# Editing a nanobody against a WXG100 family protein

The target is a bacterial WXG100 family type VII secretion target.

Target sequence: MSMDEVHERALALAHALEKFNQHLASAMAEVDRSHTQVAPLWNDAMRRDYDRHWIPLEDQMKDYNRRIGPRYLEFLVQRLRHLSSYLHGHGS

Starting nanobody, numbered sequentially along the chain: QVQLVESGGGLVQAGASLRLSCAASGSVSKDGLYLMGWYRQAPGKQRELVAAIFILSGLTNYADSVKGRFTISRDRAKNMVYLQMNSLKPEDTAVYYCNFEYFSKGSERNSWGQGTQVTVSS

Predicted structure:
Amino acid sequence: MSMDEVHERALALAHALEKFNQHLASAMAEVDRSHTQVAPLWNDAMRRDYDRHWIPLEDQMKDYNRRIGPRYLEFLVQRLRHLSSYLHGHGS
Amino acid sequence: QVQLVESGGGLVQAGASLRLSCAASGSVSKDGLYLMGWYRQAPGKQRELVAAIFILSGLTNYADSVKGRFTISRDRAKNMVYLQMNSLKPEDTAVYYCNFEYFSKGSERNSWGQGTQVTVSS
């Protein structure tokens, strides 16, 4: 696989990850809004069981949104910078 | 070709706020990866990333040293990018540069502003 092909695939991955990170952040904001609306109306054993499963998942997704997702996207951008430099500096 | 015009630098005391602006001239295409941001360079140091924003999505990234104090934002209609700098410290003293990057198939375009001085006195 040529470096031009590597650059193209890395760009496609960066696009996909950007969209995924944006969509996840939006979805989590929507769920959070829904939880806030229902919280004063729903307080039984089923709610406590729901929270027992939801809270760990929410914590993981918040960590991804705040730290892991942005870091990996930055990593891909750095790879694109290096590939672009190589293609223009060495292939020209 | 993208041209960048920065404004908003100055001399302030520690704890103060400043807002930097960067106007970009040119069009944004939906088929590439568009990133704008702010870098800074203090005397005798390398230029370092401060904050970046993906123009189409609005996703942001910050240097650890400025998280919680600085906010990057964009106005797509005006092709503007802003850096709101709160709780400024003497360590933030540097020349701040606006940057534009565009990645497309097999290529990259990279543009820098002339820089604007930010000086934070104790």

Every structure and outcome here is a computed prediction, with nothing measured in a lab.

Round 1. The binder edits Ser57Gln, Ser104Thr and Ser107Thr are predicted to be very damaging. In the starting design, Ser57 of CDR2 hydrogen-bonds to target Glu18 and has a backbone hydrogen bond with target Gln22, while the two CDR3 serines only graze the target. The variant has no reliable pose. Glutamine may be too long for the Ser57 site, though no edit is tested alone.

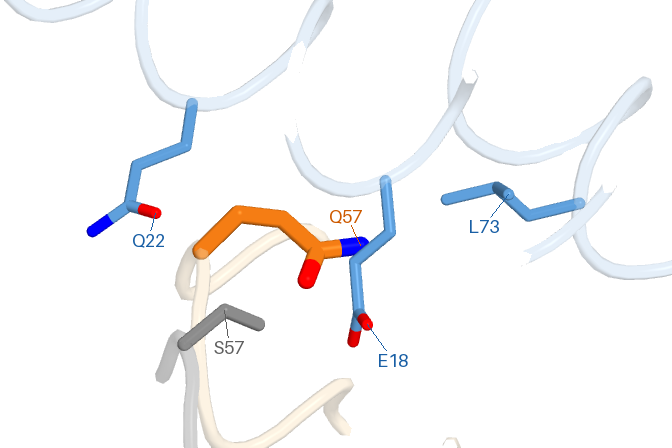
Ser57Gln near target Glu18, Gln22 and Leu73, with the old side chain gray, the new one orange and target residues blue. The close-ups each come from a single predicted structure, whose polar contacts are dashed; the description keeps to bonds found in a majority of the models.

Round 2. With Asn61Asp, Ser104Gln and Gly106Arg, the design is expected to be a weaker binder than the start, which remains the current lead. There, Asn61 hydrogen-bonds to target Glu74, and the Gly106 backbone to target His7. The variant cannot be placed with confidence, but an aspartate beside Glu74 would plausibly be repelled.

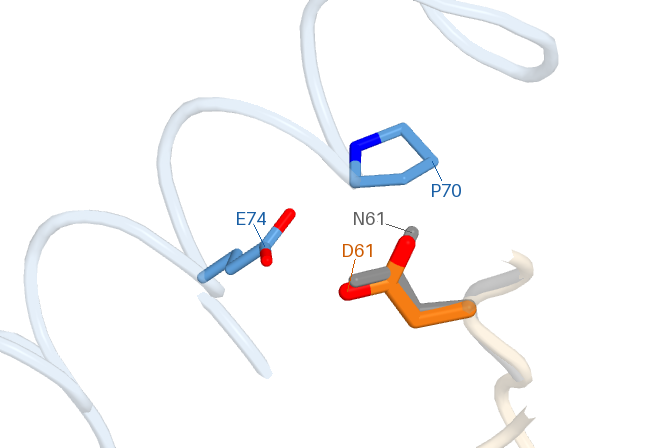
Asn61Asp, overlaid on the earlier pose, beside target Pro70 and Glu74.

Round 3. Phe103Leu, Ser104Ile and Gly106Ala come out far behind in the prediction. Phe103 of CDR3 normally rests against target Val77, Leu80 and Arg81. Leucine may cover that helical surface less well, and alanine may restrict the backbone near target His7, but the pose is too uncertain to check either idea.

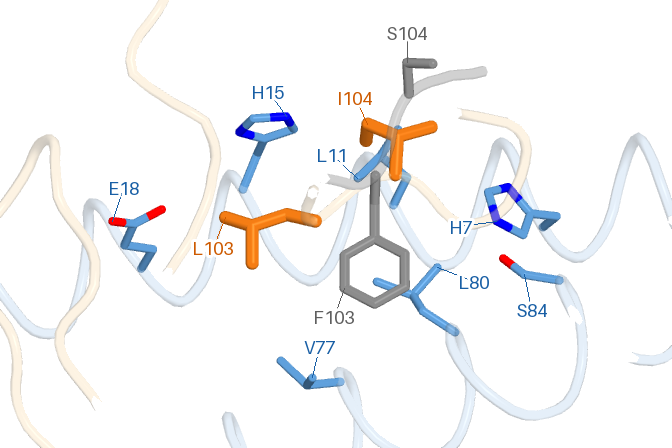
Phe103Leu and Ser104Ile, overlaid on the earlier pose, with target His7, Leu11, Val77 and Leu80.

Round 4. Leu59Phe, Glu108Gln and Arg109Glu are expected to enhance affinity greatly, and all three enter the current lead. Leu59 of CDR2 lay against target Glu18 and Asn21; phenylalanine keeps Asn21 and reaches Tyr64, Asn65, Gly69 and Pro70, a patch that seems to suit a flat ring. In CDR3, Gln108 turns a simple contact with target Ser84 into a hydrogen bond, while position 109 makes no lasting contact in either form. Elsewhere, binder Leu56 gains a backbone hydrogen bond to target Glu18, Leu35 meets target Val77, and Asn61 loses its bond to target Glu74. The gain cannot be assigned to one edit.

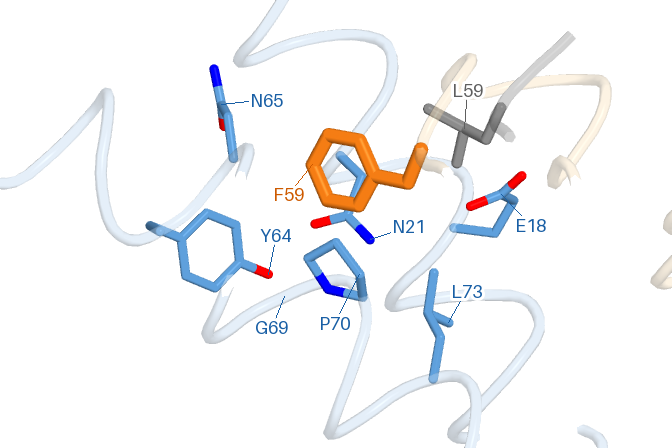
Leu59Phe among target Asn21, Tyr64, Asn65, Gly69 and Pro70.

Round 5. The combination of Ser57Ala, Asn61Ser and Phe103Ile is computed to be strongly unfavorable. No dependable pose emerges. Alanine lacks the hydroxyl that Ser57 offers target Glu18, serine shortens a side chain that touches target Pro70, and isoleucine removes the ring lying across target Val77 and Leu80. Any of these could contribute.

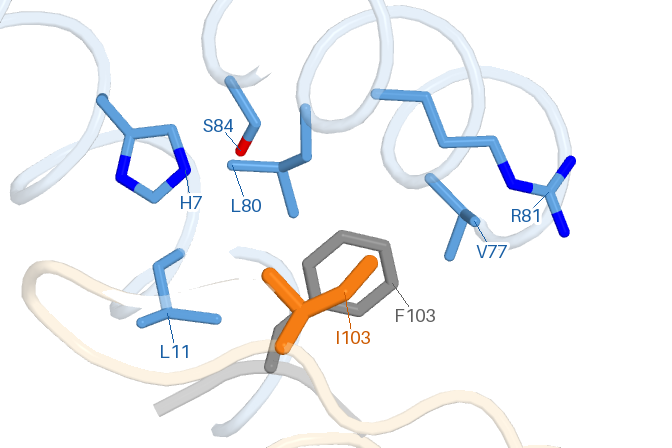
Phe103Ile with target Val77, Leu80 and Arg81.

Round 6. Leu56Gly, Phe59Met and Gln108Arg are expected to reduce affinity sharply. Glycine gives up most of Leu56's contact with target Glu18, Lys19 and Gln22. Met59 still meets target Asn21 and Pro70 but misses Tyr64, Asn65 and Gly69. Arg108 loses the hydrogen bond to target Ser84 and brings a positive charge close to target Arg81. Thinner packing and repulsion probably both count.

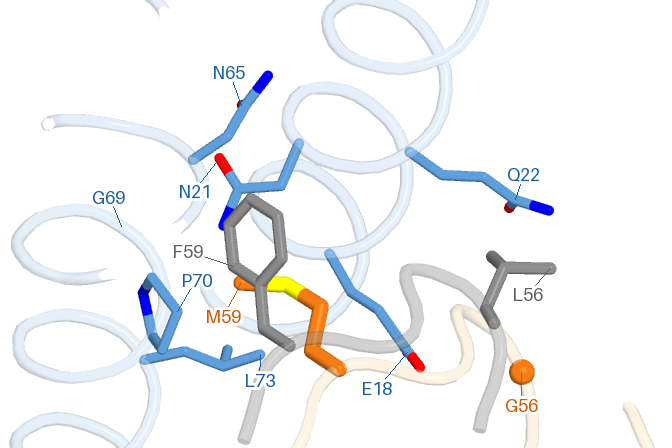
Phe59Met and Leu56Gly near target Glu18, Asn21, Gln22 and Pro70.

Round 7. A variant carrying Leu33Phe, Ser57Arg and Glu101Ser comes out far behind in the prediction. In the current lead, Leu33 of CDR1 and Ser57 both contact target Glu18, and Glu101 of CDR3 forms a salt bridge with target Arg81. The variant's placement is unresolved. Serine cannot supply that charge pair, and arginine may be too bulky at position 57.

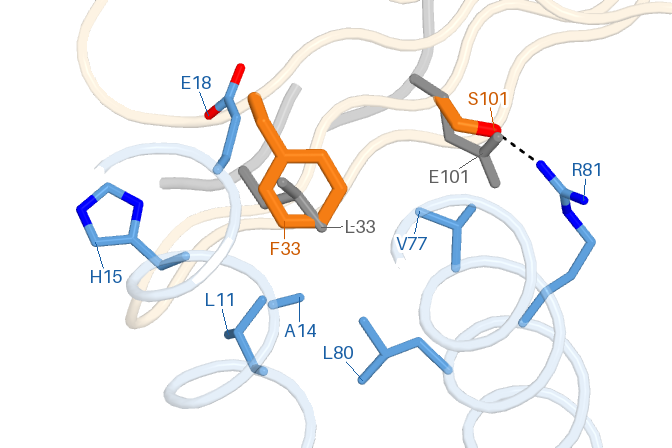
Leu33Phe and Glu101Ser with target Leu11, Glu18, Val77 and Arg81.

Round 8. Leu35His, Phe54Ile and Ser104Arg are predicted to be highly damaging. Leu35 of CDR1 touches target Val77, and Phe54 of CDR2 lies against target Glu18, Leu73 and Val77. A polar histidine and a smaller, branched isoleucine may suit this largely hydrophobic surface poorly, although there is no trustworthy pose to show it.

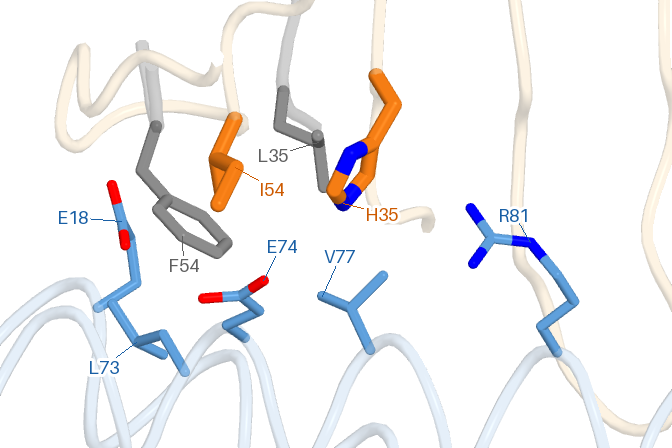
Phe54Ile and Leu35His near target Glu18, Leu73 and Val77.

Round 9. Gly32Leu, Leu56Phe and Phe103Trp give what is expected to be a much weaker binder. Position 32 only brushes target His15, before and after. Phe56 still touches target Glu18 but loses the backbone hydrogen bond to it, along with contacts to Lys19 and Gln22. Trp103 keeps target Val77 and Leu80 while trading Arg81 for Leu11. The extra bulk appears to disturb the existing fit.

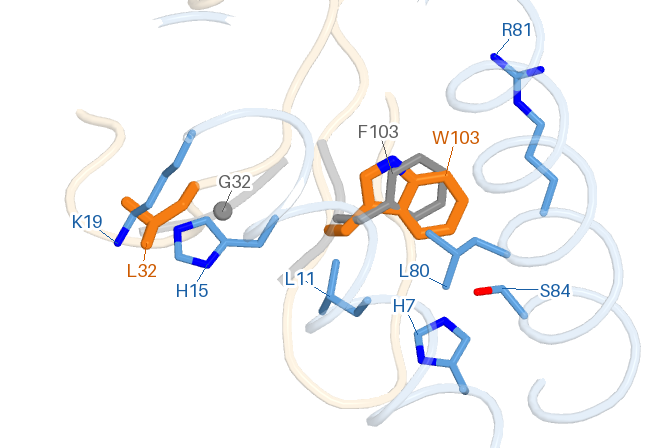
Phe103Trp and Gly32Leu with target Leu11, His15, Leu80 and Arg81.

Round 10. Together, Asp31Ser, Leu33Pro and Ser57Arg are computed to be very unfavorable. Asp31 sits at the rim by target His15, while Leu33 and Ser57 engage target Glu18. Proline could distort CDR1, and arginine is again a poor substitute for a small hydroxyl. With the pose uncertain, both remain inferences.

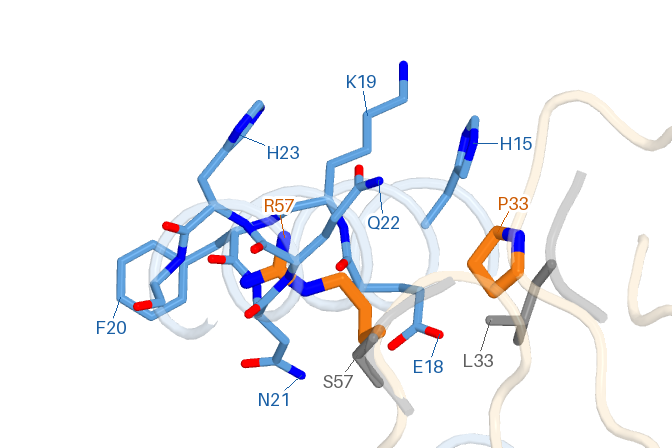
Ser57Arg and Leu33Pro, overlaid on the earlier pose, along target His15, Glu18, Asn21 and Gln22.

Round 11. Leu33Phe, Leu56Gln and Gln108Asn are predicted to be advantageous, and this variant becomes the current lead. Where Leu33 met only target Glu18, Phe33 also reaches Leu11 and Ala14 on one helix and Leu73, Val77 and Leu80 on another. Gln56 keeps the backbone hydrogen bond to target Glu18 but leaves Lys19, and Asn108 preserves the bond to target Ser84. Binder Phe54 slips off target Glu18, and Glu101 retains just its salt bridge to target Arg81. Filling the hydrophobic space between the helices is a plausible source of the gain, though it is not isolated. The loss in round 7, which included Leu33Phe, therefore more likely reflects its other edits.

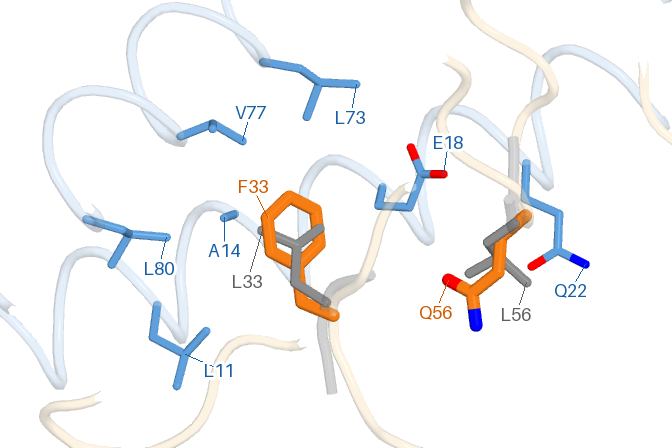
Leu33Phe and Leu56Gln among target Leu11, Ala14, Glu18, Gln22, Leu73, Val77 and Leu80.

Round 12. Leu35Ile, Gly106Arg and Ser107Thr are expected to reduce affinity substantially. Ile35 sits more firmly on target Val77, and Thr107 gains a hydrogen bond to target His88. However, position 106 loses its backbone bond to target His7, and Asn108 its bond to target Ser84. The new contacts apparently fail to make up for those CDR3 anchors.

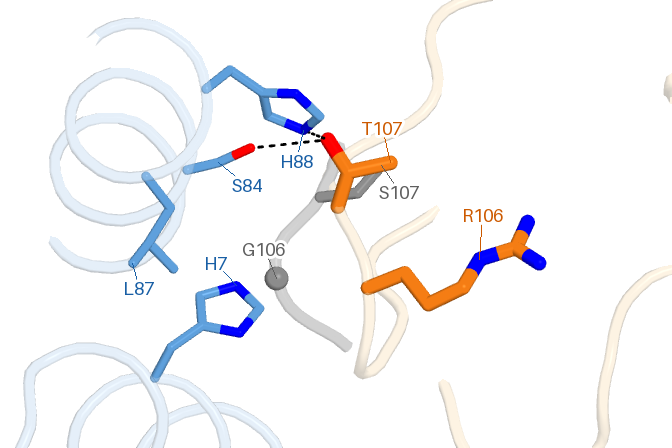
Gly106Arg and Ser107Thr near target His7, Ser84 and His88.

Round 13. The prediction puts Ser57Asn, Ser104Gly and Gly106Phe far behind the current lead. Ser104 has little contact to lose, but Ser57 and Gly106 hydrogen-bond to target Glu18 and His7, respectively. Larger side chains may disrupt either site, though the variant settles into no clear pose.

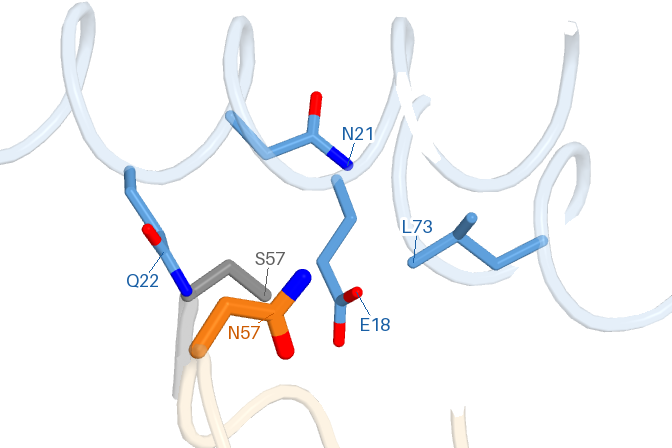
Ser57Asn beside target Glu18, Asn21 and Gln22.

Round 14. Phe33Ile, Phe54Tyr and Gln56Gly are computed to be strongly unfavorable. Ile33 touches only target Ala14, His15 and Glu18, so it no longer bridges the helices. Tyr54 keeps its packing and adds a hydrogen bond to target Glu74, while Gly56 retains only the backbone bond to target Glu18. Binder Phe59 also loses target Tyr64 and Asn65. The lost packing seems to outweigh the added bond.

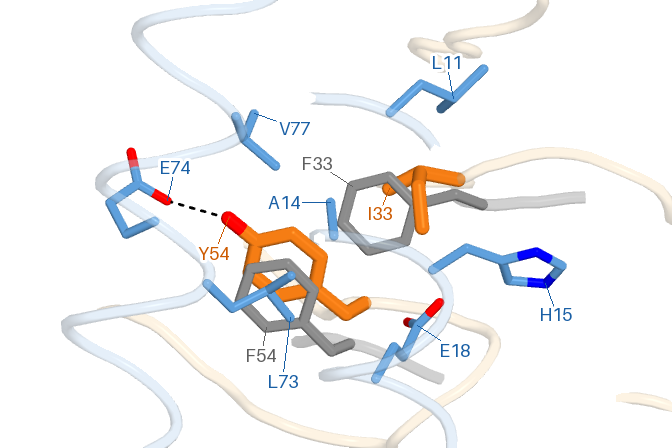
Phe33Ile and Phe54Tyr with target Ala14, Glu18, Leu73, Glu74 and Val77.

Round 15. With Phe33Trp, Phe59Trp and Ser107Tyr, a far weaker binder is expected. Trp33 gains a hydrogen bond to target Glu18 but leaves Val77 and Leu80, and Trp59 no longer reaches target Tyr64 or Asn65. Tyr107 leans on target His88. Binder Gln56 loses its hold on target Glu18 and Gln22, although Ser57 and Asn61 gain contacts. The larger rings may be shifting how CDR2 sits.

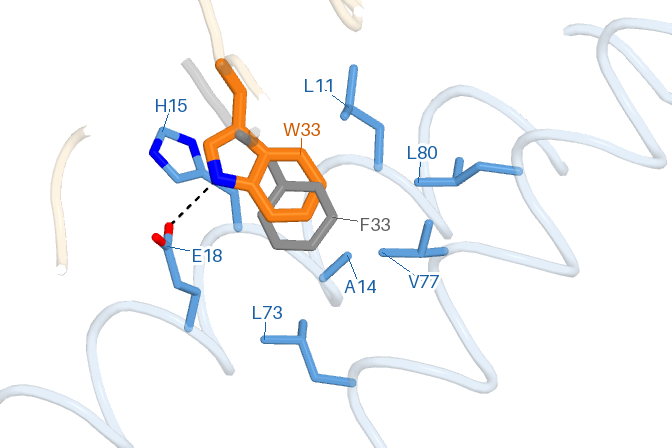
Phe33Trp among target Leu11, Glu18, Leu73, Val77 and Leu80.

Round 16. Thr60Arg, Phe103Arg and Gly106Gln are predicted to be severely damaging. Thr60 only skims target Pro70, whereas Phe103 covers target Val77, Leu80 and Arg81. No reliable pose is found, but Arg103 would bring a positive charge to a nonpolar patch beside another arginine. Replacing Gly106 may also cost the bond to target His7.

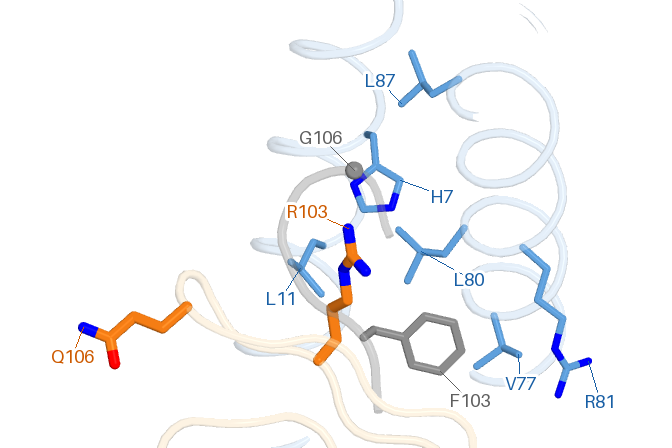
Phe103Arg and Gly106Gln, overlaid on the earlier pose, with target His7, Val77, Leu80 and Arg81.

Round 17. Phe54Met, Phe59Thr and Glu101Gln are expected to reduce affinity greatly. They remove the ring on target Leu73 and Val77, the ring on the target's Tyr64 and Pro70 patch, and the charge that pairs with target Arg81. The resulting pose is uncertain, and the three effects cannot be separated.

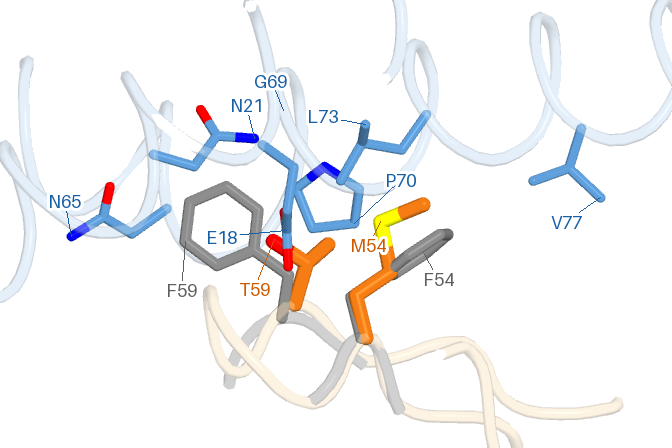
Phe59Thr and Phe54Met, overlaid on the earlier pose, near target Asn21, Pro70, Leu73 and Val77.

Round 18. Leu35Phe, Phe54Met and Ser107Leu come out far behind in the prediction. Leu35 and Ser107 make only glancing contact in the current lead, while Phe54 sits on target Leu73 and Val77. Flexible methionine may replace that ring poorly, or Phe35 may crowd it, but the variant's placement is too doubtful to tell.

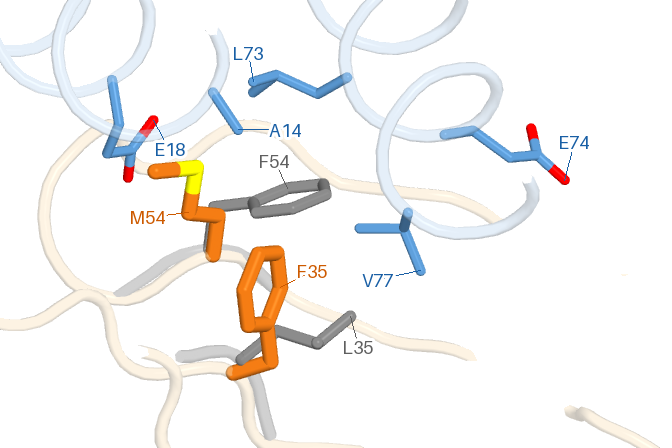
Phe54Met and Leu35Phe, overlaid on the earlier pose, near target Leu73, Glu74 and Val77.

The best design overall comes from round 11 and carries Leu33Phe, Leu56Gln, Leu59Phe, Glu108Asn and Arg109Glu relative to the start. It is expected to be a much stronger binder than the starting nanobody, with moderate confidence in its predicted interface.

Final sequence: QVQLVESGGGLVQAGASLRLSCAASGSVSKDGFYLMGWYRQAPGKQRELVAAIFIQSGFTNYADSVKGRFTISRDRAKNMVYLQMNSLKPEDTAVYYCNFEYFSKGSNENSWGQGTQVTVSS

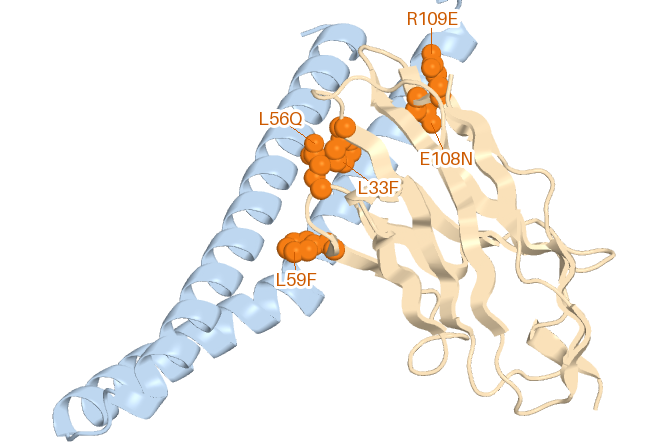
The final complex, with the target pale blue, the binder pale orange and side chains that differ from the start as orange spheres.

The predictions favor a binder that covers this target's helical face with phenylalanines. Binder Phe33 bridges the helices from target Leu11 and Ala14 to Leu73, Val77 and Leu80. Phe54 covers target Leu73 and Val77, Phe59 the patch around target Tyr64 and Pro70, and Phe103 target Val77, Leu80 and Arg81.

Around this core, they favor compact polar anchors: Ser57 and the backbone at position 56 for target Glu18, an acidic residue at 101 for target Arg81, glycine at 106 for target His7, and an amide at 108 for target Ser84.

They disfavor exchanging the phenylalanines for aliphatic side chains or tryptophan, replacing Ser57 or Gly106, and placing like charges near target Arg81 or Glu74. An added hydrogen bond does not appear to repay lost core packing. Because every round combines three edits, these preferences are inferred from recurring patterns and modelled contacts.